Biochemist: A tyrosine on a helix of our target, the bacterial transposon Tn10 TetD protein, offers both an aromatic ring and a hydroxyl group to a 67-residue minibinder.

The target sequence is: MSGASVTGRICSWVEGNLDKDFTLEEMSEELNYSKFYMERVFKENTGTTIYRYVQGRRLEEAARKLAETKRPVVEIALETGYGSQQAFARAFRCVYGCTPREYRRSFVPGQNRISMLLRGNRAGTFLCRGGLAA

The starting binder is: SLFEHFLIANNRLRKFEAGEISQASIDSYREALQNLKEAAKKSDMPPRVIQSNALIERIEARLKELQ

The two are predicted to dock like this:
């Protein structure tokens, strides 16, 4: 199985398990790959670790909840697995170029206000140390 | 997910710009670009779509330099 195919399986598994606590051991057993092999192939293809990918996906799910619900920001932040609301907000700003509150406030039904907020964002920002990839 | 394809495409661009990808890898590079385009069309995540479209433009510009 090619490295690209292995990476795809890892990402698909994460999608099905994103809302759960899981370990790399559990993923390894279900996919039938060693932990070392998965991390090596994943890093080679994506430039980041499985752990950071999962954190990034949880951050994106948090962004969806901010846009689609009125749940308190602190509750959403706690679900992401960041150690504090401050850590969540820093990571969120690093990736999205705005705070969680600004992100939520920018949603107006029928308008793409978010694209206006992120127009100056560079691809390099997606990879900042505080958020997702090296 | 779109995030997966974004990461793969960005990593390929980074390696290409660093001289780490051989000519034989160009098909893989174009595959990553196509996958990113397809995922961006399907995504309901506007900020990532915007970031992905910017990356697509950068990759396409780089590929044009090879032709």
């Amino acid at each position: 199985m090619s490295g690209a195919s292995v990476t795809g399986r890892i990402c698909s598994w994460v999608e099905g398990n994103l809302d759960k606590d899981f370990t790399l051991e559990e993923m390894s057993e279900e996919l039938n790959y060693s932990k070392f092999y998965m991390e090596r192939v994943f890093k080679e293809n994506t430039g980041t670790t499985i752990y950071r990918y999962v954190q990034g996906r949880r951050l994106e799910e948090a962004a969806r909840k901010l846009a689609e619900t009125k749940r308190p920001v602190v509750e959403i932040a706690l679900e992401t697995g960041y150690g504090s609301q401050q850590a969540f907000a820093r990571a969120f700003r690093c990736v999205y170029g705005c705070t969680p509150r600004e992100y939520r406030r920018s949603f107006v039904p029928g308008q793409n206000r978010i694209s206006m907020l992120l127009r100056g964002n560079r691809a390099g920002t997606f990879l900042c140390r505080g958020g997702l990839a090296a | 997910s779109l995030f997966e394809h974004f990461l793969i495409a960005n990593n390929r661009l980074r390696k290409f710009e660093a001289g780490e990808i051989s000519q034989a890898s160009i098909d893989s590079y174009r595959e990553a670009l196509q996958n990113l385009k397809e995922a961006a069309k399907k995504s309901d995540m506007p900020p990532r779509v915007i970031q992905s479209n910017a990356l697509i433009e950068r990759i396409e510009a780089r590929l044009k330099e090879l032709q």

How do they meet?

Structural biologist: Every structure and binding outcome here is a model's prediction, with no experimental measurement behind it. That tyrosine, target Tyr53, hydrogen-bonds to binder Ser1 and touches Phe3, Glu4 and Leu7 on the binder's first helix. Further along, binder Asn11 and Lys15 hydrogen-bond to the target's backbone. Binder Met45 and Pro47 lie against target Tyr96, and binder Arg48 forms a salt bridge with target Glu60.

Biochemist: What happens with tyrosine in place of His5, alanine in place of Ser25 and glutamate in place of Ala54, one on each binder helix?

Structural biologist: Predicted binding is improved, and this becomes the parent sequence, the basis for further edits and comparisons. Positions 5 and 25 have no lasting target contact before or after, and the new Glu54 only grazes target Ala123. The contacts don't explain the gain.

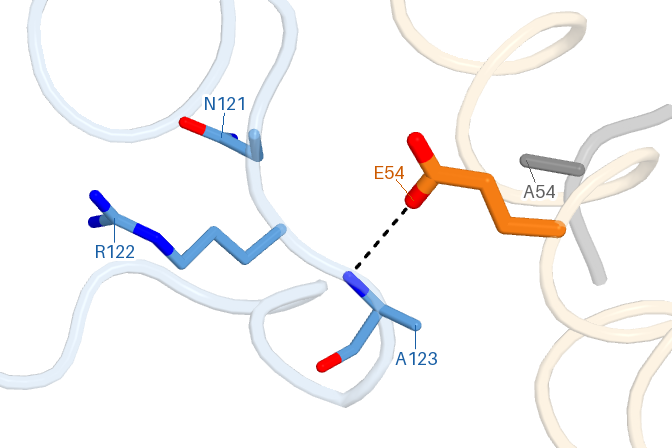
Glutamate in place of binder Ala54, with the old side chain gray, the new one orange, and target Asn121, Arg122 and Ala123 blue. Only one of the repeated predictions is pictured each time, with dashes for its possible hydrogen bonds; the text counts only contacts that most of the models share.

Biochemist: And leucine in place of Glu4, on the first helix?

Structural biologist: Predicted affinity decreases, so the parent sequence stays. Glutamate rests against target Cys11 and Tyr53, whereas leucine in this candidate keeps only Cys11. Losing the ring contact may be the cost.

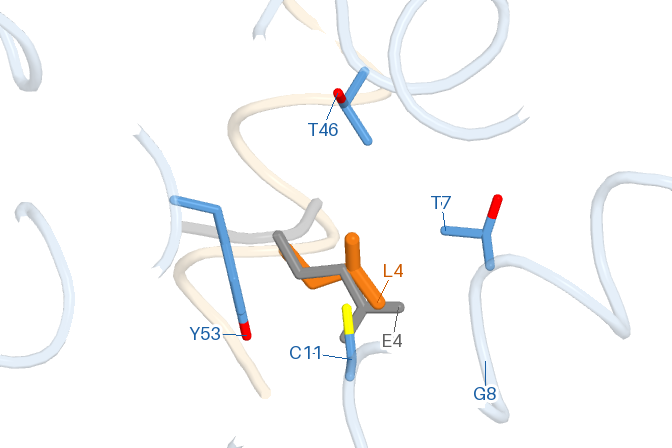
Leucine in place of binder Glu4, with target Cys11 and Tyr53.

Biochemist: What about arginine in place of Phe3, with leucine in place of Ile50 on the third helix?

Structural biologist: That candidate is far less likely to bind, by the model. Arginine keeps the phenylalanine's target neighbours, Tyr53, Gly56, Arg57 and Glu60, and adds a salt bridge to Glu60. Leu50 gains target Ile114, but the binder shifts and its Asn11 leaves target Gly47. A flat ring may cover the surface over a glycine better than a flexible, charged chain, though either edit could be responsible.

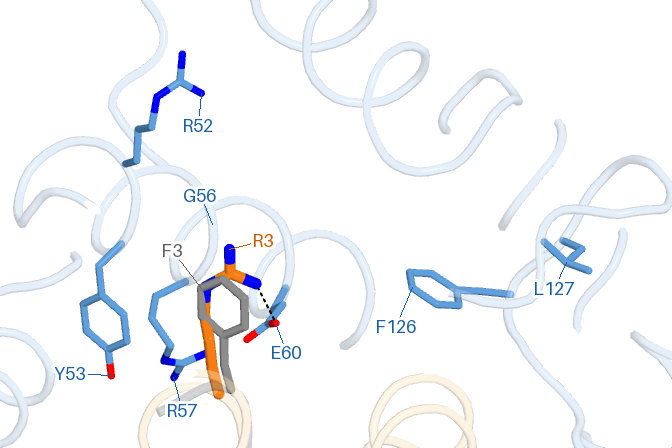
Arginine in place of binder Phe3, with target Tyr53, Gly56, Arg57 and Glu60.

Biochemist: Suppose the first helix has leucine in place of both Phe3 and Ile8, and serine in place of Asn11.

Structural biologist: Predicted affinity falls sharply, and the model cannot place the binder reliably. In the parent sequence, Ile8 only brushes the target, but Asn11 hydrogen-bonds to the backbone of target Glu44 and Asn45. Serine may be too short for that, and the Phe3 ring disappears too.

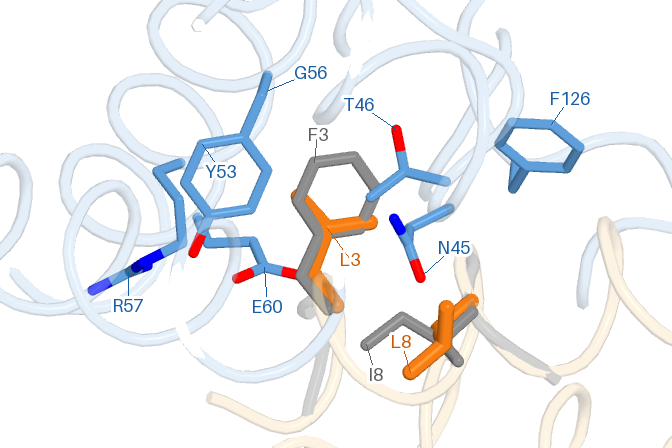
Leucines in place of binder Phe3 and Ile8, overlaid on the parent sequence's pose, with target Asn45, Thr46 and Tyr53.

Biochemist: How about leucine in place of Met45, in a loop, and serine in place of Gln51, on the third helix?

Structural biologist: The pair is predicted to be very damaging. Methionine lies against target Glu60 and Tyr96, while leucine merely skims Glu60 and Arg64. Position 51 trades faint contacts, the binder moves, and its Pro47 also loses target Tyr96. Branched leucine may lack the necessary reach, although its effect isn't isolated.

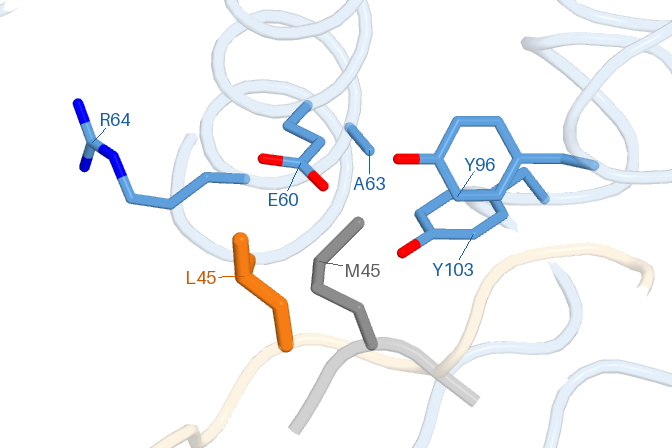
Leucine in place of binder Met45, with target Glu60, Arg64 and Tyr96.

Biochemist: What does histidine in place of Leu7 do alone?

Structural biologist: Predicted binding is greatly reduced. Histidine retains leucine's contacts with target Thr46 and Tyr53 and adds Ala133, but the binder sits differently. I infer that a polar ring suits this patch less than an aliphatic side chain.

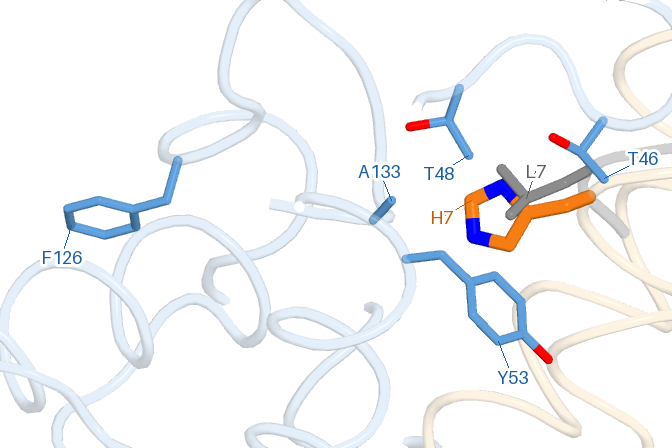
Histidine in place of binder Leu7, with target Thr46, Tyr53 and Ala133.

Biochemist: And glutamine in place of Leu7?

Structural biologist: Again, predicted affinity falls steeply. Glutamine keeps target Tyr53 but loses Thr46, while binder Met45 picks up target Arg64. Both replacements suggest a penalty for shielding polar groups from water here.

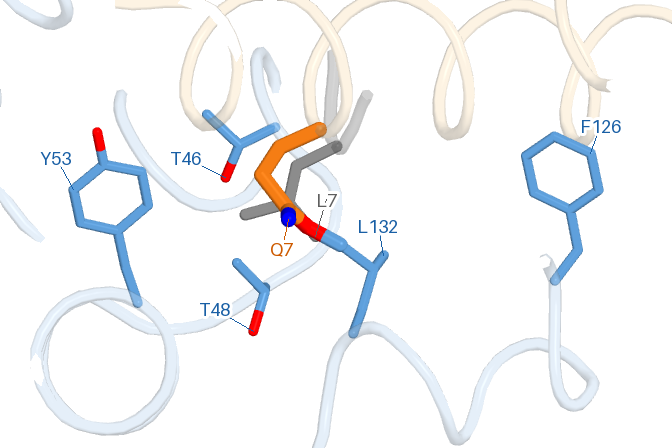
Glutamine in place of binder Leu7, with target Thr46 and Tyr53.

Biochemist: How does histidine in place of Gln51 fare?

Structural biologist: Predicted binding is reduced. Glutamine lightly brushes target Arg122, Thr125 and Phe126; histidine grazes Leu118 instead, and the binder shifts. Such faint contacts offer little explanation.

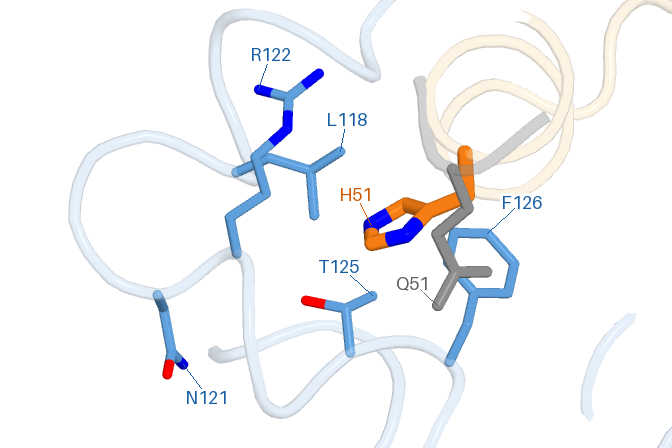
Histidine in place of binder Gln51, with target Leu118, Arg122, Thr125 and Phe126.

Biochemist: Take tyrosine in place of Phe3, glutamine in place of Glu4 and glycine in place of the loop's Asp44.

Structural biologist: By the model, this is much less likely to bind. Gln4 preserves the old contacts, but Tyr3 loses target Glu60, and glycine removes Asp44's salt bridge to target Arg64. The binder moves, gaining contacts with target Ile114 and Leu118, while its Met45 and Arg48 lose their packing and salt bridge with target Glu60. Those losses plausibly matter, but no single edit can be blamed.

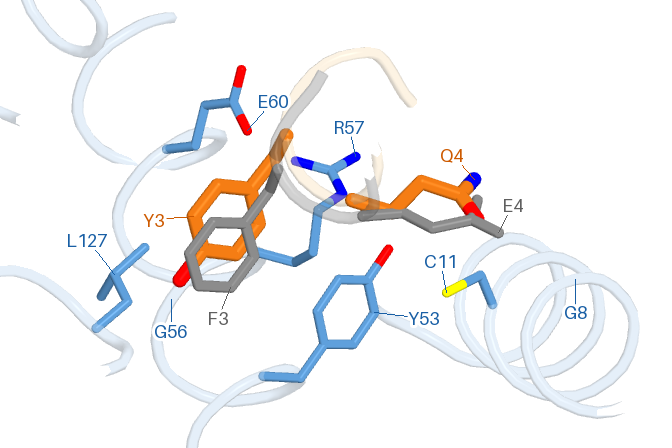
Tyrosine in place of binder Phe3 and glutamine in place of Glu4, with target Cys11, Tyr53 and Glu60.

Biochemist: What of histidine in place of Asn11, isoleucine in place of the second helix's Ala39, and lysine in place of Gln51?

Structural biologist: Predicted affinity decreases greatly, and no dependable arrangement emerges. Ala39 has no regular target partner in the parent sequence, so I suspect histidine cannot reproduce Asn11's backbone hydrogen bonds, though the other edits may contribute.

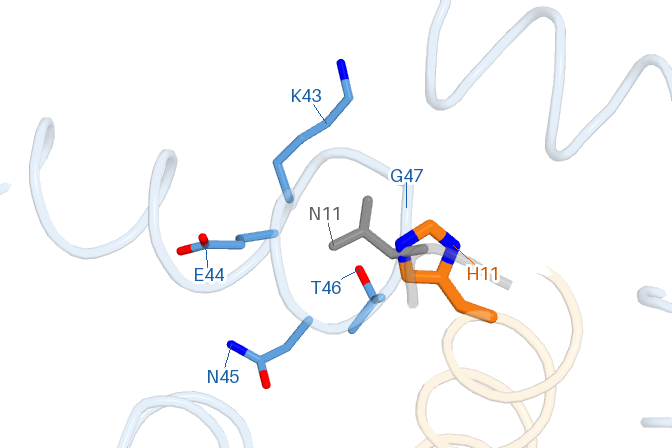
Histidine in place of binder Asn11, with target Glu44, Asn45, Thr46 and Gly47.

Biochemist: And tryptophan in place of Phe6, glycine in place of Leu7 and aspartate in place of Asn11?

Structural biologist: Together they are predicted to be severely damaging, leaving the binder's placement uncertain. Phe6 has no persistent target contact in the parent sequence. Glycine, however, removes the side chain against target Thr46 and Tyr53, and aspartate lacks asparagine's hydrogen-bond donor. Either could loosen the first helix's hold.

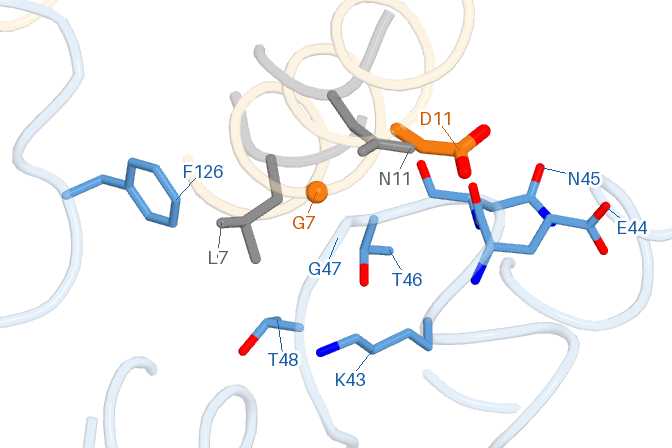
Aspartate in place of binder Asn11 and glycine in place of Leu7, overlaid on the parent sequence's pose, with target Glu44, Asn45 and Thr46.

Biochemist: Consider glutamate in place of Ile50 and lysine in place of Gln51.

Structural biologist: Predicted affinity falls. The old side chains hardly engage the target, whereas Glu50 meets target Leu118 and Lys51 meets target Phe126. Charged residues may be poor partners for those hydrophobic surfaces.

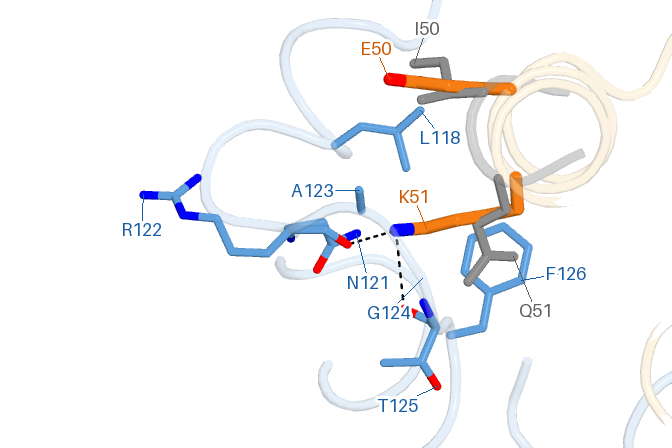
Lysine in place of binder Gln51 and glutamate in place of Ile50, with target Leu118 and Phe126.

Biochemist: What about leucine in place of Glu4, alanine in place of the first helix's Phe16, and methionine in place of Ile50?

Structural biologist: Predicted binding is much reduced. Leu4 again misses target Tyr53, Met50 just skims target Leu118, and binder Phe6 gains target Leu127. Position 16 holds no target contact either way, so removing its ring might instead weaken the binder's own fold.

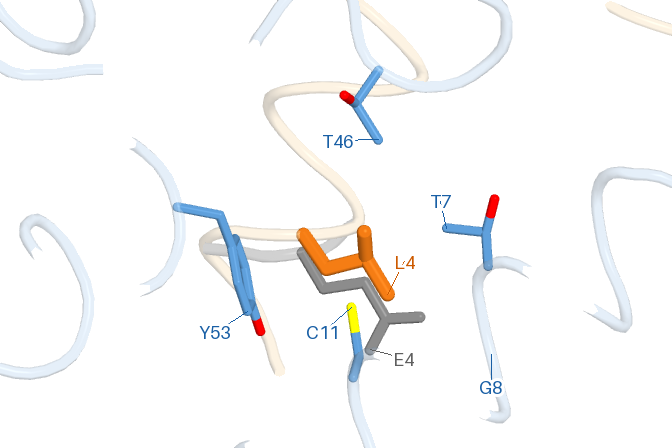
Leucine in place of binder Glu4, with target Cys11, Thr46 and Tyr53.

Biochemist: And proline in place of Leu7, with lysine in place of Arg12?

Structural biologist: The model finds this far less likely to bind and gives no trustworthy complex. Arg12 only grazes target Asn45 in the parent sequence. Proline is the likelier culprit, since it removes leucine's packing and lacks the backbone hydrogen that a helix needs.

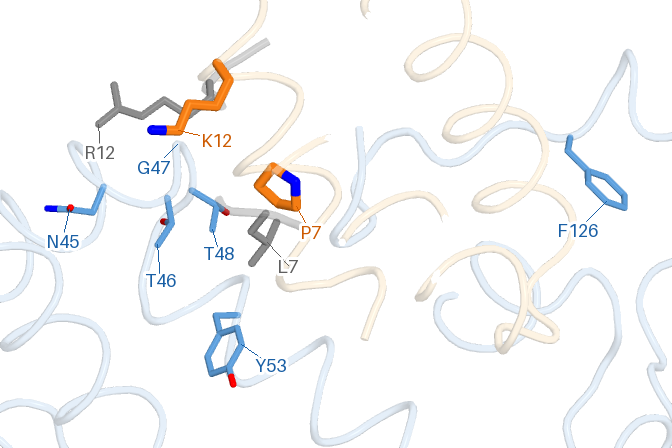
Proline in place of binder Leu7 and lysine in place of Arg12, with target Asn45, Thr46 and Tyr53.

Biochemist: What happens with leucine in place of Glu4 and phenylalanine in place of Met45?

Structural biologist: Predicted affinity rises, and both edits enter the parent sequence. Phenylalanine keeps methionine's contacts with target Glu60 and Tyr96 and adds Ala63 and Arg64. Leu4 now holds both target Cys11 and Tyr53, and binder Glu54 gains a salt bridge to target Arg122. Since Leu4 alone is unfavorable, the broad ring probably drives the gain.

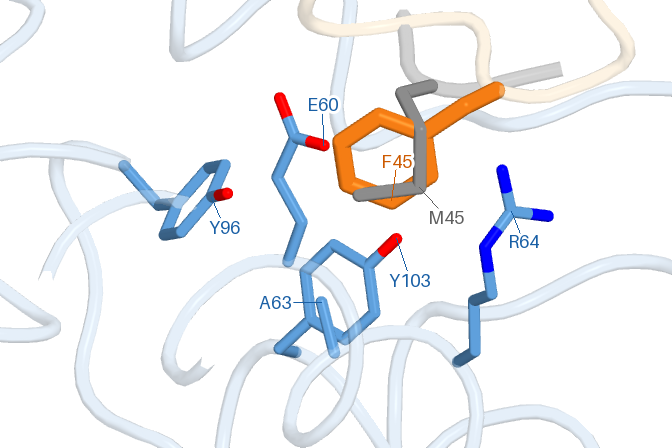
Phenylalanine in place of binder Met45, with target Glu60, Ala63, Arg64 and Tyr96.

Biochemist: How about leucine in place of Tyr29, on the second helix?

Structural biologist: That edit is predicted to be advantageous and is carried forward. Neither residue has a lasting target contact, so the interface doesn't explain it; an effect on the binder's fold is possible.

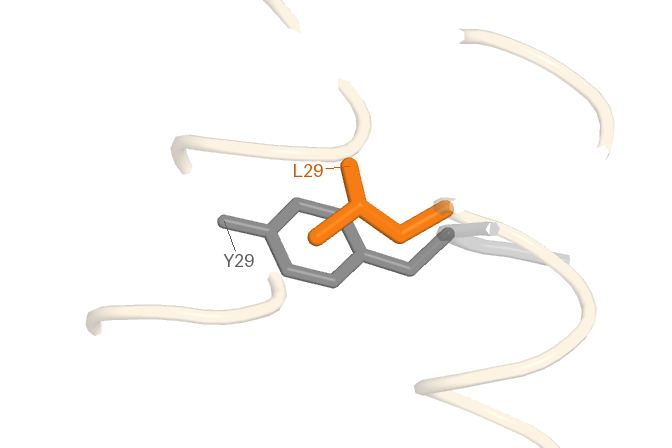
Leucine in place of binder Tyr29, with no target residue near enough to draw.

Biochemist: And glutamate in place of both Ser1 and Arg48, with aspartate in place of Glu54?

Structural biologist: Predicted affinity decreases sharply. At the binder's tip, Glu1 keeps the hydrogen bond to target Tyr53 and pairs with target Arg57, but approaches the target's negative Glu15. On the third helix, Glu48 replaces a salt bridge to target Glu60 with like charges, while Asp54 gains only faint contacts. Binder Phe45 also loses target Glu60. Repulsion is a plausible cause.

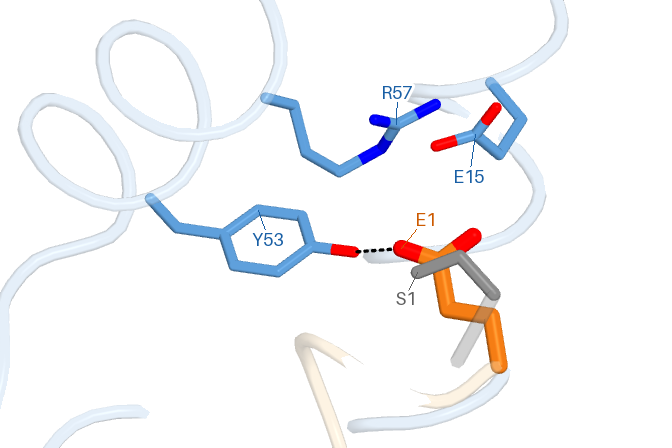
Glutamate in place of binder Ser1, with target Glu15, Tyr53 and Arg57.

Biochemist: Which design comes out best?

Structural biologist: The one carrying Leu4, Tyr5, Ala25, Leu29, Phe45 and Glu54. Its predicted binding is far better than the starting binder's, and its interface is modelled confidently.

Its sequence is: SLFLYFLIANNRLRKFEAGEISQAAIDSLREALQNLKEAAKKSDFPPRVIQSNELIERIEARLKELQ

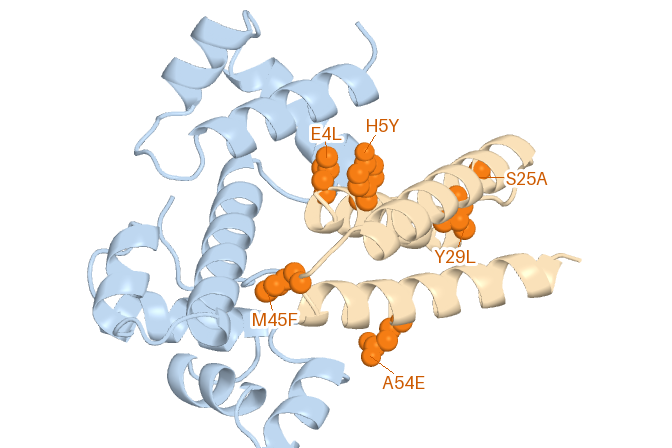
The final complex, with the target pale blue, the binder pale orange and side chains that differ from the start as orange spheres.

Biochemist: So what does this target want?

Structural biologist: The predictions favor a hydrophobic face on the binder's first helix: phenylalanine at 3 over target Tyr53 and Gly56, and leucine at 7 against target Thr46 and Tyr53. Hydrogen bonds from binder Ser1, Asn11 and Lys15 flank it. At the second patch, they favor phenylalanine at 45 against target Ala63 and Tyr96, with Pro47 nearby, aspartate at 44 facing target Arg64 and arginine at 48 facing target Glu60. Leucine at 4 succeeds only alongside Phe45. They disfavor polar residues at 7 and histidine at 51. Less certainly, because those edits come in groups, they also disfavor helix breakers at 7, replacing Phe3 or Asn11, and negative charge beside target Glu15 or Glu60.